User: The target is a putative anti-sigma factor antagonist from unclassified bacteria.

Target sequence: MELMIERDGARVNIKPEEEIHFDNYKEVEAAIVKEIEAGATEVSLDLSNVTTLYSMTLGMFNKIAAAISEKGGRFVLTNINSDIRKVMKATRLDKIITVR

Starting binder sequence: NRELSEEEKAELLAMVRKIFEEAMEGTVDLDAIEREIEKMDIDELVGYIHIFLGVEFDAVEELGDGSEELRRRLRVMNKVFNKLVKTLIEKLSQ

A model of the two together, with the target as the first chain:
Amino acid sequence: MELMIERDGARVNIKPEEEIHFDNYKEVEAAIVKEIEAGATEVSLDLSNVTTLYSMTLGMFNKIAAAISEKGGRFVLTNINSDIRKVMKATRLDKIITVR
Amino acid sequence: NRELSEEEKAELLAMVRKIFEEAMEGTVDLDAIEREIEKMDIDELVGYIHIFLGVEFDAVEELGDGSEELRRRLRVMNKVFNKLVKTLIEKLSQ
Repeated sequence: MELMIERDGARVNIKPEEEIHFDNYKEVEAAIVKEIEAGATEVSLDLSNVTTLYSMTLGMFNKIAAAISEKGGRFVLTNINSDIRKVMKATRLDKIITVR
Repeated sequence: NRELSEEEKAELLAMVRKIFEEAMEGTVDLDAIEREIEKMDIDELVGYIHIFLGVEFDAVEELGDGSEELRRRLRVMNKVFNKLVKTLIEKLSQ
């Protein structure tokens, strides 16, 4: 999977160039964890190319959000479509994961 | 939103673990699971979704990365998850 990564100090923006699903979500996780371990205090995941989120992807996001929060940082989802936003609100996952 | 009792949480956890075991064995009955989901109220559905995500995550850690068997099971788990979310959204719109 190709990922667009932009770094600005301790802020990192990661943009998957394709859908996130069960064959590739571990690559996204590894990229985010690498940035957290390198000292990123805010990691944003730009989901403009993602139309739906699978259950394993949401489980992964919860773990990432917990891990970066333990280090005083933030995990943020950006550019989610209306369907994903509705799911995040209905499930109350927007209270656990920051969505912009 | 009410928090689920410890008894309610334990019951939902048992249900999710059973679904995961059946997915591992290839014996999952999606129609039966759908019927059980449709009986749940909003608070049970939200609690079940959160427990469901936790169980799936633990299973990924236990089984490791990249096995085709794990991928097949995750597809089944995602189908169950989608029914949970659809049902929740339908109930919220009533």

Model: The structures and binding outcomes discussed here are all predicted by computation rather than measured.

User: The first design changes the binder's Asp65 to Thr and Leu74 to Glu. Asp65, in a loop, forms a salt bridge with target Lys26, while Leu74, in helix 4, rests on target Met56. What happens?

Model: The pair is predicted to be strongly beneficial, and this design becomes the current lead. Thr65 settles against the target's Phe22 and Tyr25, while Glu74 only grazes its Phe22 and Met56. Binder Arg71 also reaches that phenylalanine. Threonine's methyl group may suit this aromatic patch better than a carboxylate does, though neither replacement can be credited alone.

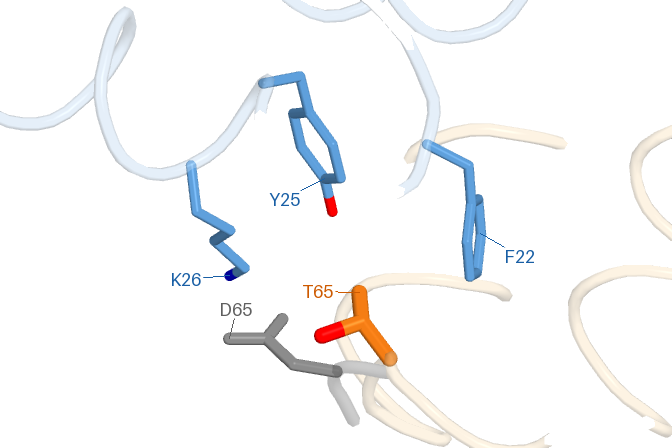
Asp65 to Thr near target Phe22, Tyr25 and Lys26, with the old binder overlaid on the new pose, the old side chain gray, the new one orange and target residues blue. Each close-up shows one of several predicted models, with close polar atoms joined by dashes; the description keeps to bonds found in a majority of the models.

User: In the current lead, helix 3 places Phe57 against the target's Tyr25, Gly59, Met60 and Lys63. What about Phe57 to Gln, with the lightly engaged Glu74 changed back to Leu?

Model: That is expected to reduce affinity sharply. Leu74 returns to target Met56, but Gln57 merely brushes target Gly59 and Lys63, and binder Asp58 loses its salt bridge to that lysine. A flexible polar chain probably covers this surface poorly, although the reversion may share the blame.

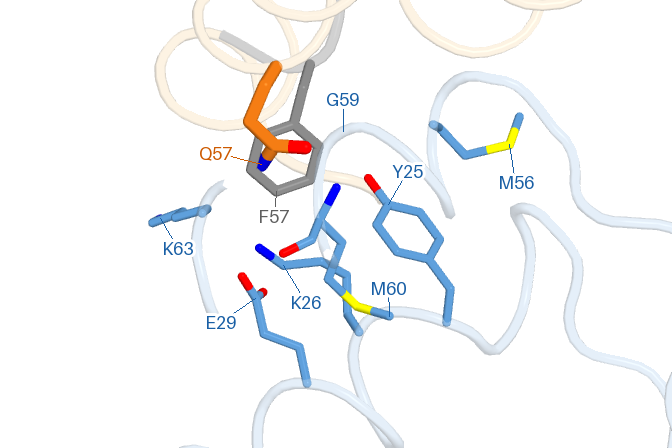
Phe57 to Gln, with target residues including Tyr25, Gly59, Met60 and Lys63.

User: And Phe57 to Leu alone, putting an aliphatic side chain on that same patch?

Model: It is predicted to be deleterious. Leu57 keeps the target's Met60 and Lys63 but misses Tyr25 and Gly59, and the bridge to Lys63 passes from binder Asp58 to Glu61. Hydrophobicity alone seems insufficient here, and a ring's breadth probably matters.

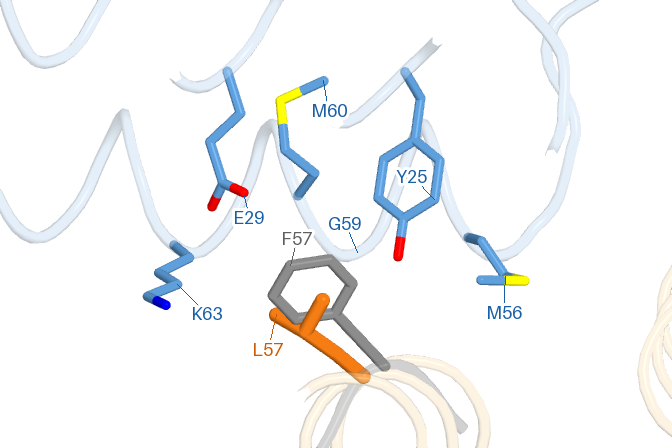
Phe57 to Leu beside target Tyr25, Gly59, Met60 and Lys63.

User: Binder Phe52, also in helix 3, makes only a glancing contact with target Ser55. How does Phe52 to Val fare?

Model: Affinity is expected to fall. Val52 has no lasting target contact, and farther off, binder Thr65 leaves target Tyr25 and binder Arg71 leaves target Phe22. The small local loss hardly explains the result. The ring may help support the binder's own helices.

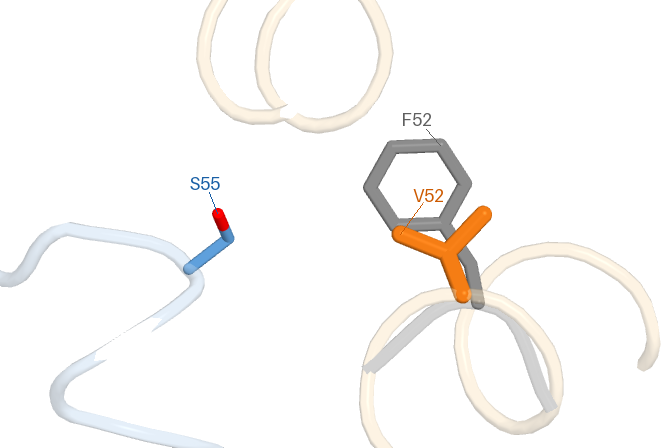
Phe52 to Val near target Ser55.

User: Glu56 in the binder's helix 3 hydrogen-bonds to target Ser55 and lies against both it and Met56. What does Glu56 to Lys do?

Model: The charge reversal is predicted to be strongly deleterious. Lys56 finds no stable partner, and the binder shifts, losing the salt bridge from its Asp43 to target Arg92. Target Ser55 sits at the start of a helix, where exposed backbone NH groups favor a carboxylate, so an amine is probably a poor match.

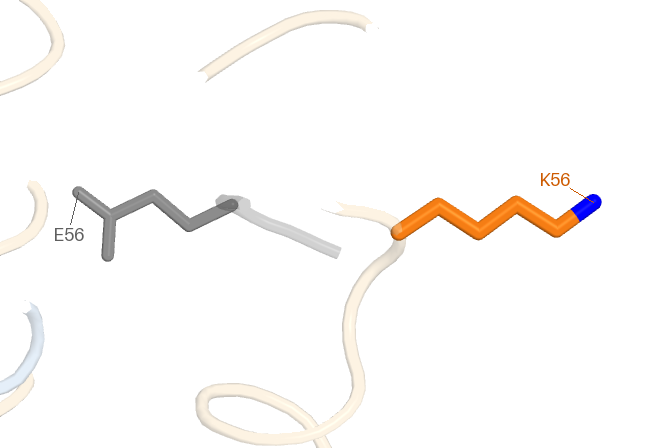
Glu56 to Lys, with the old binder overlaid on the new pose.

User: The binder's Leu53, in helix 3, nestles against target Ser55, Leu58 and Leu93, while its Glu74 skims target Phe22 and Met56. Suppose we combine Leu53 to Ile and Glu74 to Asn.

Model: Together they are predicted to be neutral, so the current lead stays. Ile53 keeps the target's Ser55 and Leu58 but not Leu93, and Asn74 rests on target Phe22. Several links to target Arg92 disappear as binder Val46 and His50 settle onto target Thr91. Similar size and polarity may make both replacements tolerable, or their effects may cancel.

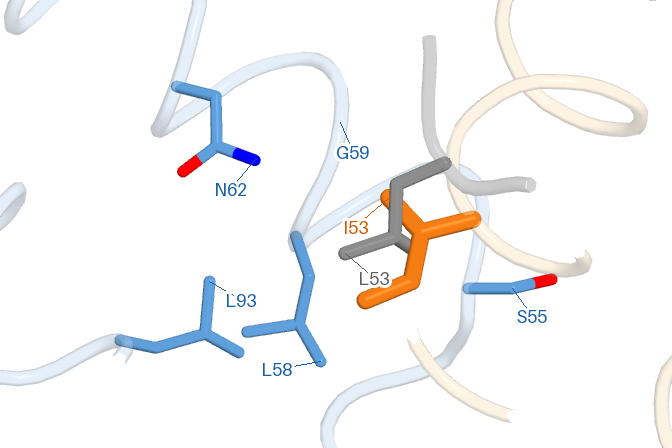
Leu53 to Ile among target Ser55, Leu58 and Leu93.

User: What about His50 to Tyr in helix 3? The histidine hydrogen-bonds to the backbone of target Thr91 and touches target Leu93.

Model: A large drop in affinity is expected. Tyr50 holds no consistent contact with the target, and binder Asp43 loses its bridge to target Arg92. The compact imidazole apparently places a donor just where the backbone can accept it, a geometry the longer tyrosine is unlikely to reproduce.

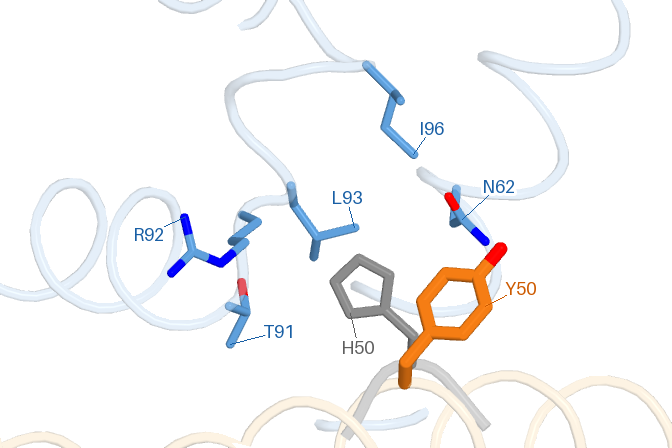
His50 to Tyr near target Thr91, Arg92 and Leu93.

User: The binder's terminal Asn1 hydrogen-bonds to and leans on target Arg92, and its Phe57 covers target Tyr25, Gly59, Met60 and Lys63. What comes of Asn1 to Thr with Phe57 to Tyr?

Model: Predicted affinity is essentially unchanged, and neither is kept. Thr1 still touches target Arg92, without the hydrogen bond. Tyr57 trades target Tyr25 for a hydrogen bond to target Glu29 and keeps the ring's other contacts, consistent with a preference for an aromatic residue here.

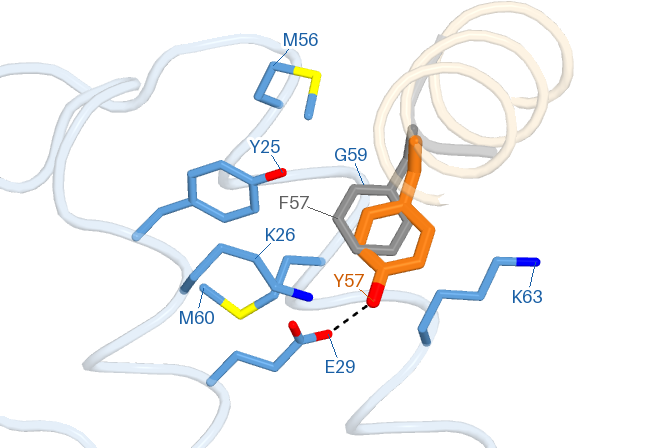
Phe57 to Tyr, with target Tyr25, Glu29, Gly59, Met60 and Lys63.

User: Next are Val46 to Ile and Leu53 to Pro, both in helix 3. Val46 lies against target Arg92, and Leu53 against target Ser55, Leu58 and Leu93.

Model: This design is predicted to be deleterious. Ile46 only grazes the target's Thr91 and Arg92, Pro53 retains just target Leu58, and binder Asn1 and Asp43 lose their polar links to Arg92. Proline covers less surface and can distort a helix, making it the likelier cause, though it is not isolated.

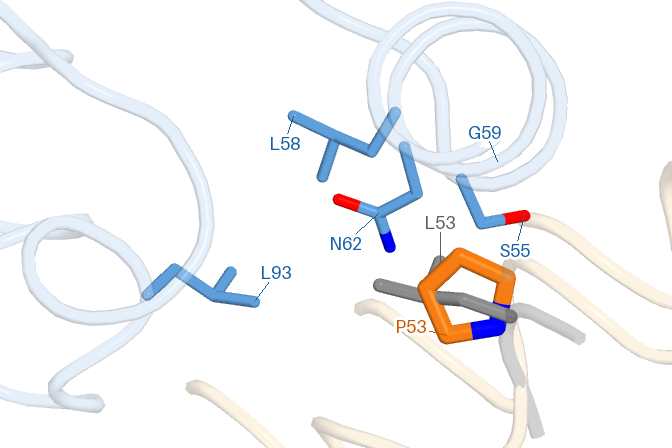
Leu53 to Pro near target Ser55, Leu58 and Leu93.

User: What if Leu53 to Tyr is the only replacement at that site by target Ser55, Leu58 and Leu93?

Model: It is expected to reduce affinity greatly. Tyr53 keeps those neighbors and adds target Gly59, yet binder Asn1, Asp43 and Val46 lose interactions with target Arg92. The bulky ring may pry the partners out of alignment, so extra local contact need not mean a better fit.

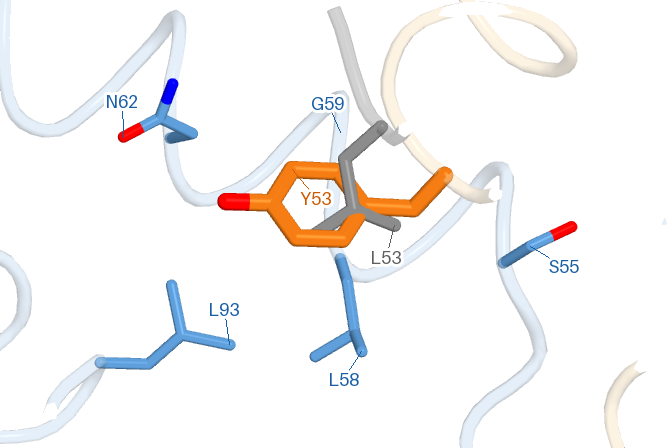
Leu53 to Tyr among target Ser55, Leu58, Gly59 and Leu93.

User: Over in helix 4, binder Leu88 sits on the target's Ala90 and Thr91. How about Leu88 to Tyr?

Model: The prediction is strongly deleterious. Tyr88 touches only target Ala90, the binder moves, and its His50 and Leu53 both lose target Leu93. Small target residues probably let the helix approach closely here, leaving little room for a rigid ring.

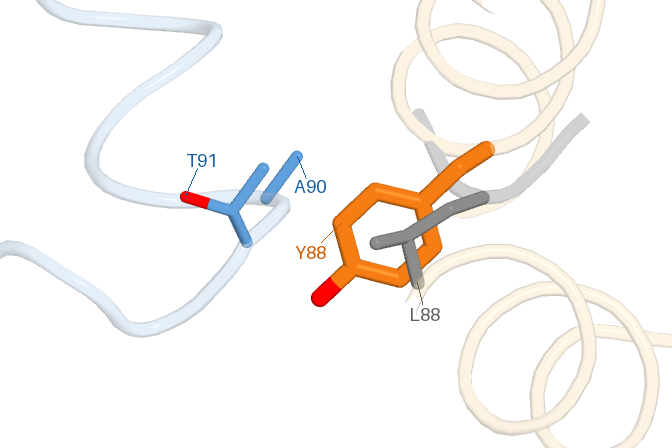
Leu88 to Tyr beside target Ala90 and Thr91.

User: Another design pairs Val46 to Pro with Phe57 to Tyr. The valine contacts target Arg92, and the phenylalanine spans the patch from target Tyr25 to Lys63.

Model: The combination is predicted to be neutral and is not carried forward. Pro46 stays against target Arg92, although binder Asp43 loses its salt bridge there, and Tyr57 again hydrogen-bonds to target Glu29. Proline may be tolerated because it is compact and lies nearer the start of helix 3.

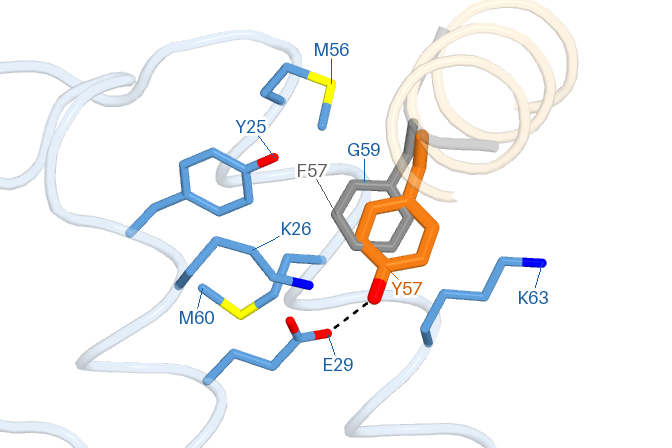
Phe57 to Tyr amid target residues including Glu29, Met60 and Lys63.

User: In the same helix, Ile42 just brushes target Arg92, which Val46 contacts more fully. What follows from Ile42 to Thr and Val46 to Phe?

Model: Affinity is expected to drop steeply. Thr42 has no persistent target contact. Phe46 still meets target Arg92, but the bridge from binder Asp43 goes, as does binder His50's hold on target Thr91 and Leu93. The ring may crowd this corner, or threonine may weaken the binder's own packing.

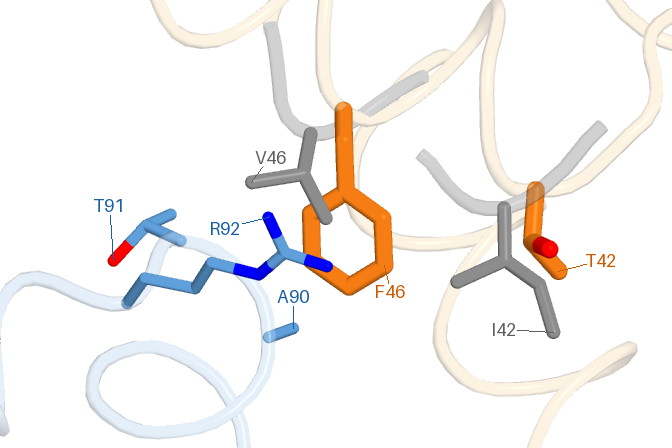
Val46 to Phe and Ile42 to Thr near target Ala90, Thr91 and Arg92.

User: What about Asn1 to His by itself, replacing the residue that hydrogen-bonds to and rests on target Arg92?

Model: That is predicted to be beneficial, and the design becomes the current lead, retaining Thr65 and Glu74. His1 preserves both interactions with target Arg92, and binder Thr65 gains contact with target Met56. An imidazole might offer arginine a broader face while still hydrogen-bonding, but the nearly unchanged contacts leave the reason uncertain.

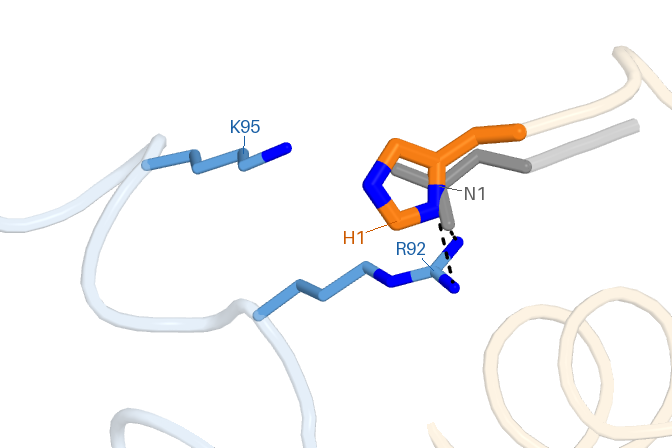
Asn1 to His near target Arg92 and Lys95.

User: Starting from there, consider Asp43 to Ala and Glu56 to Lys. Asp43 bridges to target Arg92, and Glu56 hydrogen-bonds to target Ser55 and the backbone of target Met56.

Model: These are expected to reduce affinity severely. Ala43 loses touch with the target, Lys56 lies on target Ser55 and Met56 without hydrogen bonds, and the binder is displaced. The lysine was already predicted to be very damaging alone, so this says little about Asp43.

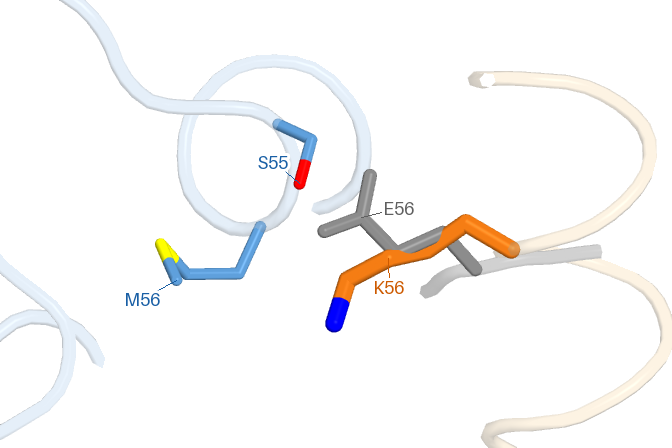
Glu56 to Lys beside target Ser55 and Met56.

User: In helix 4, Glu74 now rests on target Phe22 and Met56, while Asn78 touches target Tyr54 and hydrogen-bonds to the backbone of target Ser55. What do Glu74 to Ile and Asn78 to Leu give?

Model: A strongly deleterious result is predicted. Ile74 has no regular target partner, Leu78 touches only target Met56, and the binder repositions, giving up contacts with target Arg92. Losing the backbone hydrogen bond is a plausible cause, though this pair cannot establish it.

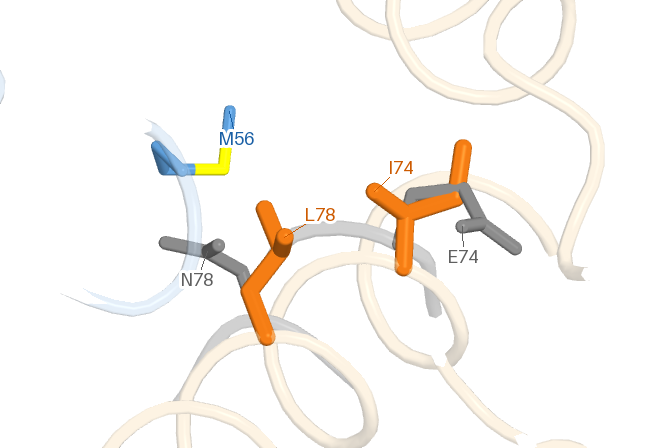
Asn78 to Leu and Glu74 to Ile near target Met56, with the old binder overlaid on the new pose.

User: Then what does Asn78 to Leu do alone, at its spot by target Tyr54 and Ser55?

Model: It too is expected to reduce affinity sharply. Leu78 contacts the target's Phe22, Tyr54 and Met56, but its side chain cannot hydrogen-bond. Covering the backbone of target Ser55 without supplying a polar partner probably costs more than the added packing returns.

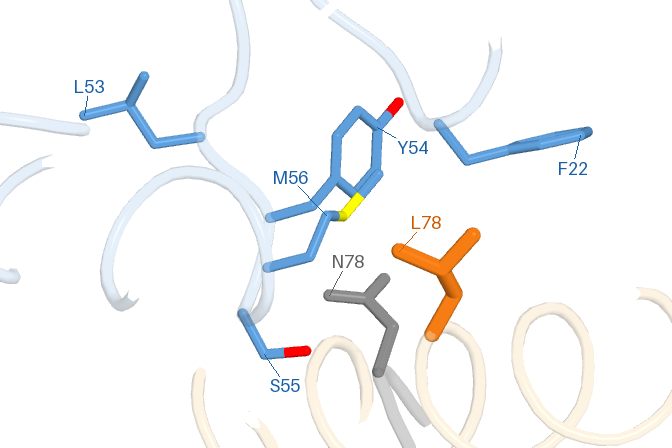
Asn78 to Leu among target Phe22, Tyr54, Ser55 and Met56.

User: How about His1 to Glu with Asn78 to Phe? His1 engages target Arg92, and Asn78 engages target Tyr54 and Ser55.

Model: This is predicted to be highly deleterious. Glu1 forms no lasting contact with target Arg92 despite their opposite charges. Phe78 keeps target Tyr54 but lacks the backbone hydrogen bond, and binder Glu56 loses its own bonds to target Ser55 and Met56. That fits a need for asparagine's amide, although Glu1 may contribute.

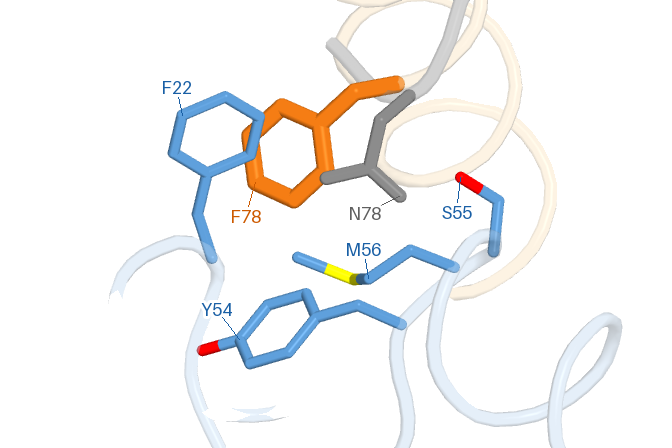
Asn78 to Phe near target Phe22, Tyr54, Ser55 and Met56, with the old binder overlaid on the new pose.

User: Binder Glu61, in helix 3, sits near the like-charged target Glu29, and binder Met77, in helix 4, grazes target Ser55. What about Glu61 to Arg and Met77 to Leu?

Model: The pair is predicted to be neutral, leaving the current lead in place. Arg61 forms a salt bridge with target Glu29, and Leu77 remains marginal. Meanwhile, binder Glu56 and Thr65 lose backbone hydrogen bonds to target Met56 and Phe22, respectively, which may offset the better charge pairing.

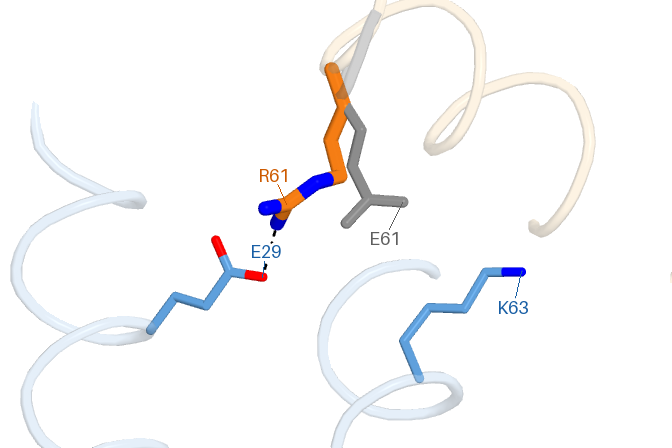
Glu61 to Arg near target Glu29 and Lys63.

User: Which design is best overall, and what does this target want from a binder?

Model: The best carries Asn1 to His, Asp65 to Thr and Leu74 to Glu. Its interface is modelled with confidence, and it is expected to enhance affinity greatly over the start.

Final binder sequence: HRELSEEEKAELLAMVRKIFEEAMEGTVDLDAIEREIEKMDIDELVGYIHIFLGVEFDAVEELGTGSEELRRRERVMNKVFNKLVKTLIEKLSQ

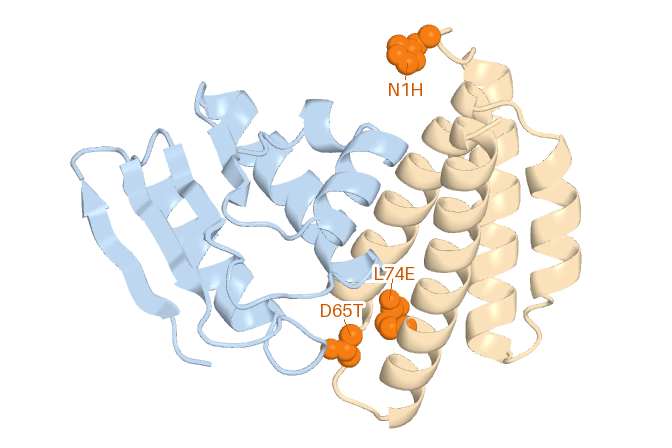
The whole final complex, with the target pale blue, the binder pale orange and side chains that differ from the start as orange spheres.

The predictions favor precise polar partners for the target's backbone: binder Glu56 and Asn78 at target Ser55 and Met56, and binder His50 at target Thr91. Around these, they favor an aromatic ring at binder position 57, medium aliphatic side chains at 53 and 88, a compact residue at 46, and keeping Phe52. At the edges, they favor binder His1 against target Arg92, and binder Thr65 and Glu74 together near target Phe22 and Met56.

They disfavor lysine at binder position 56, hydrophobic replacements at 78, smaller nonaromatic side chains at 57, and tyrosine at 50, 53 or 88. Added packing or a new salt bridge brings no predicted gain in these designs when existing backbone hydrogen bonds are lost along the way.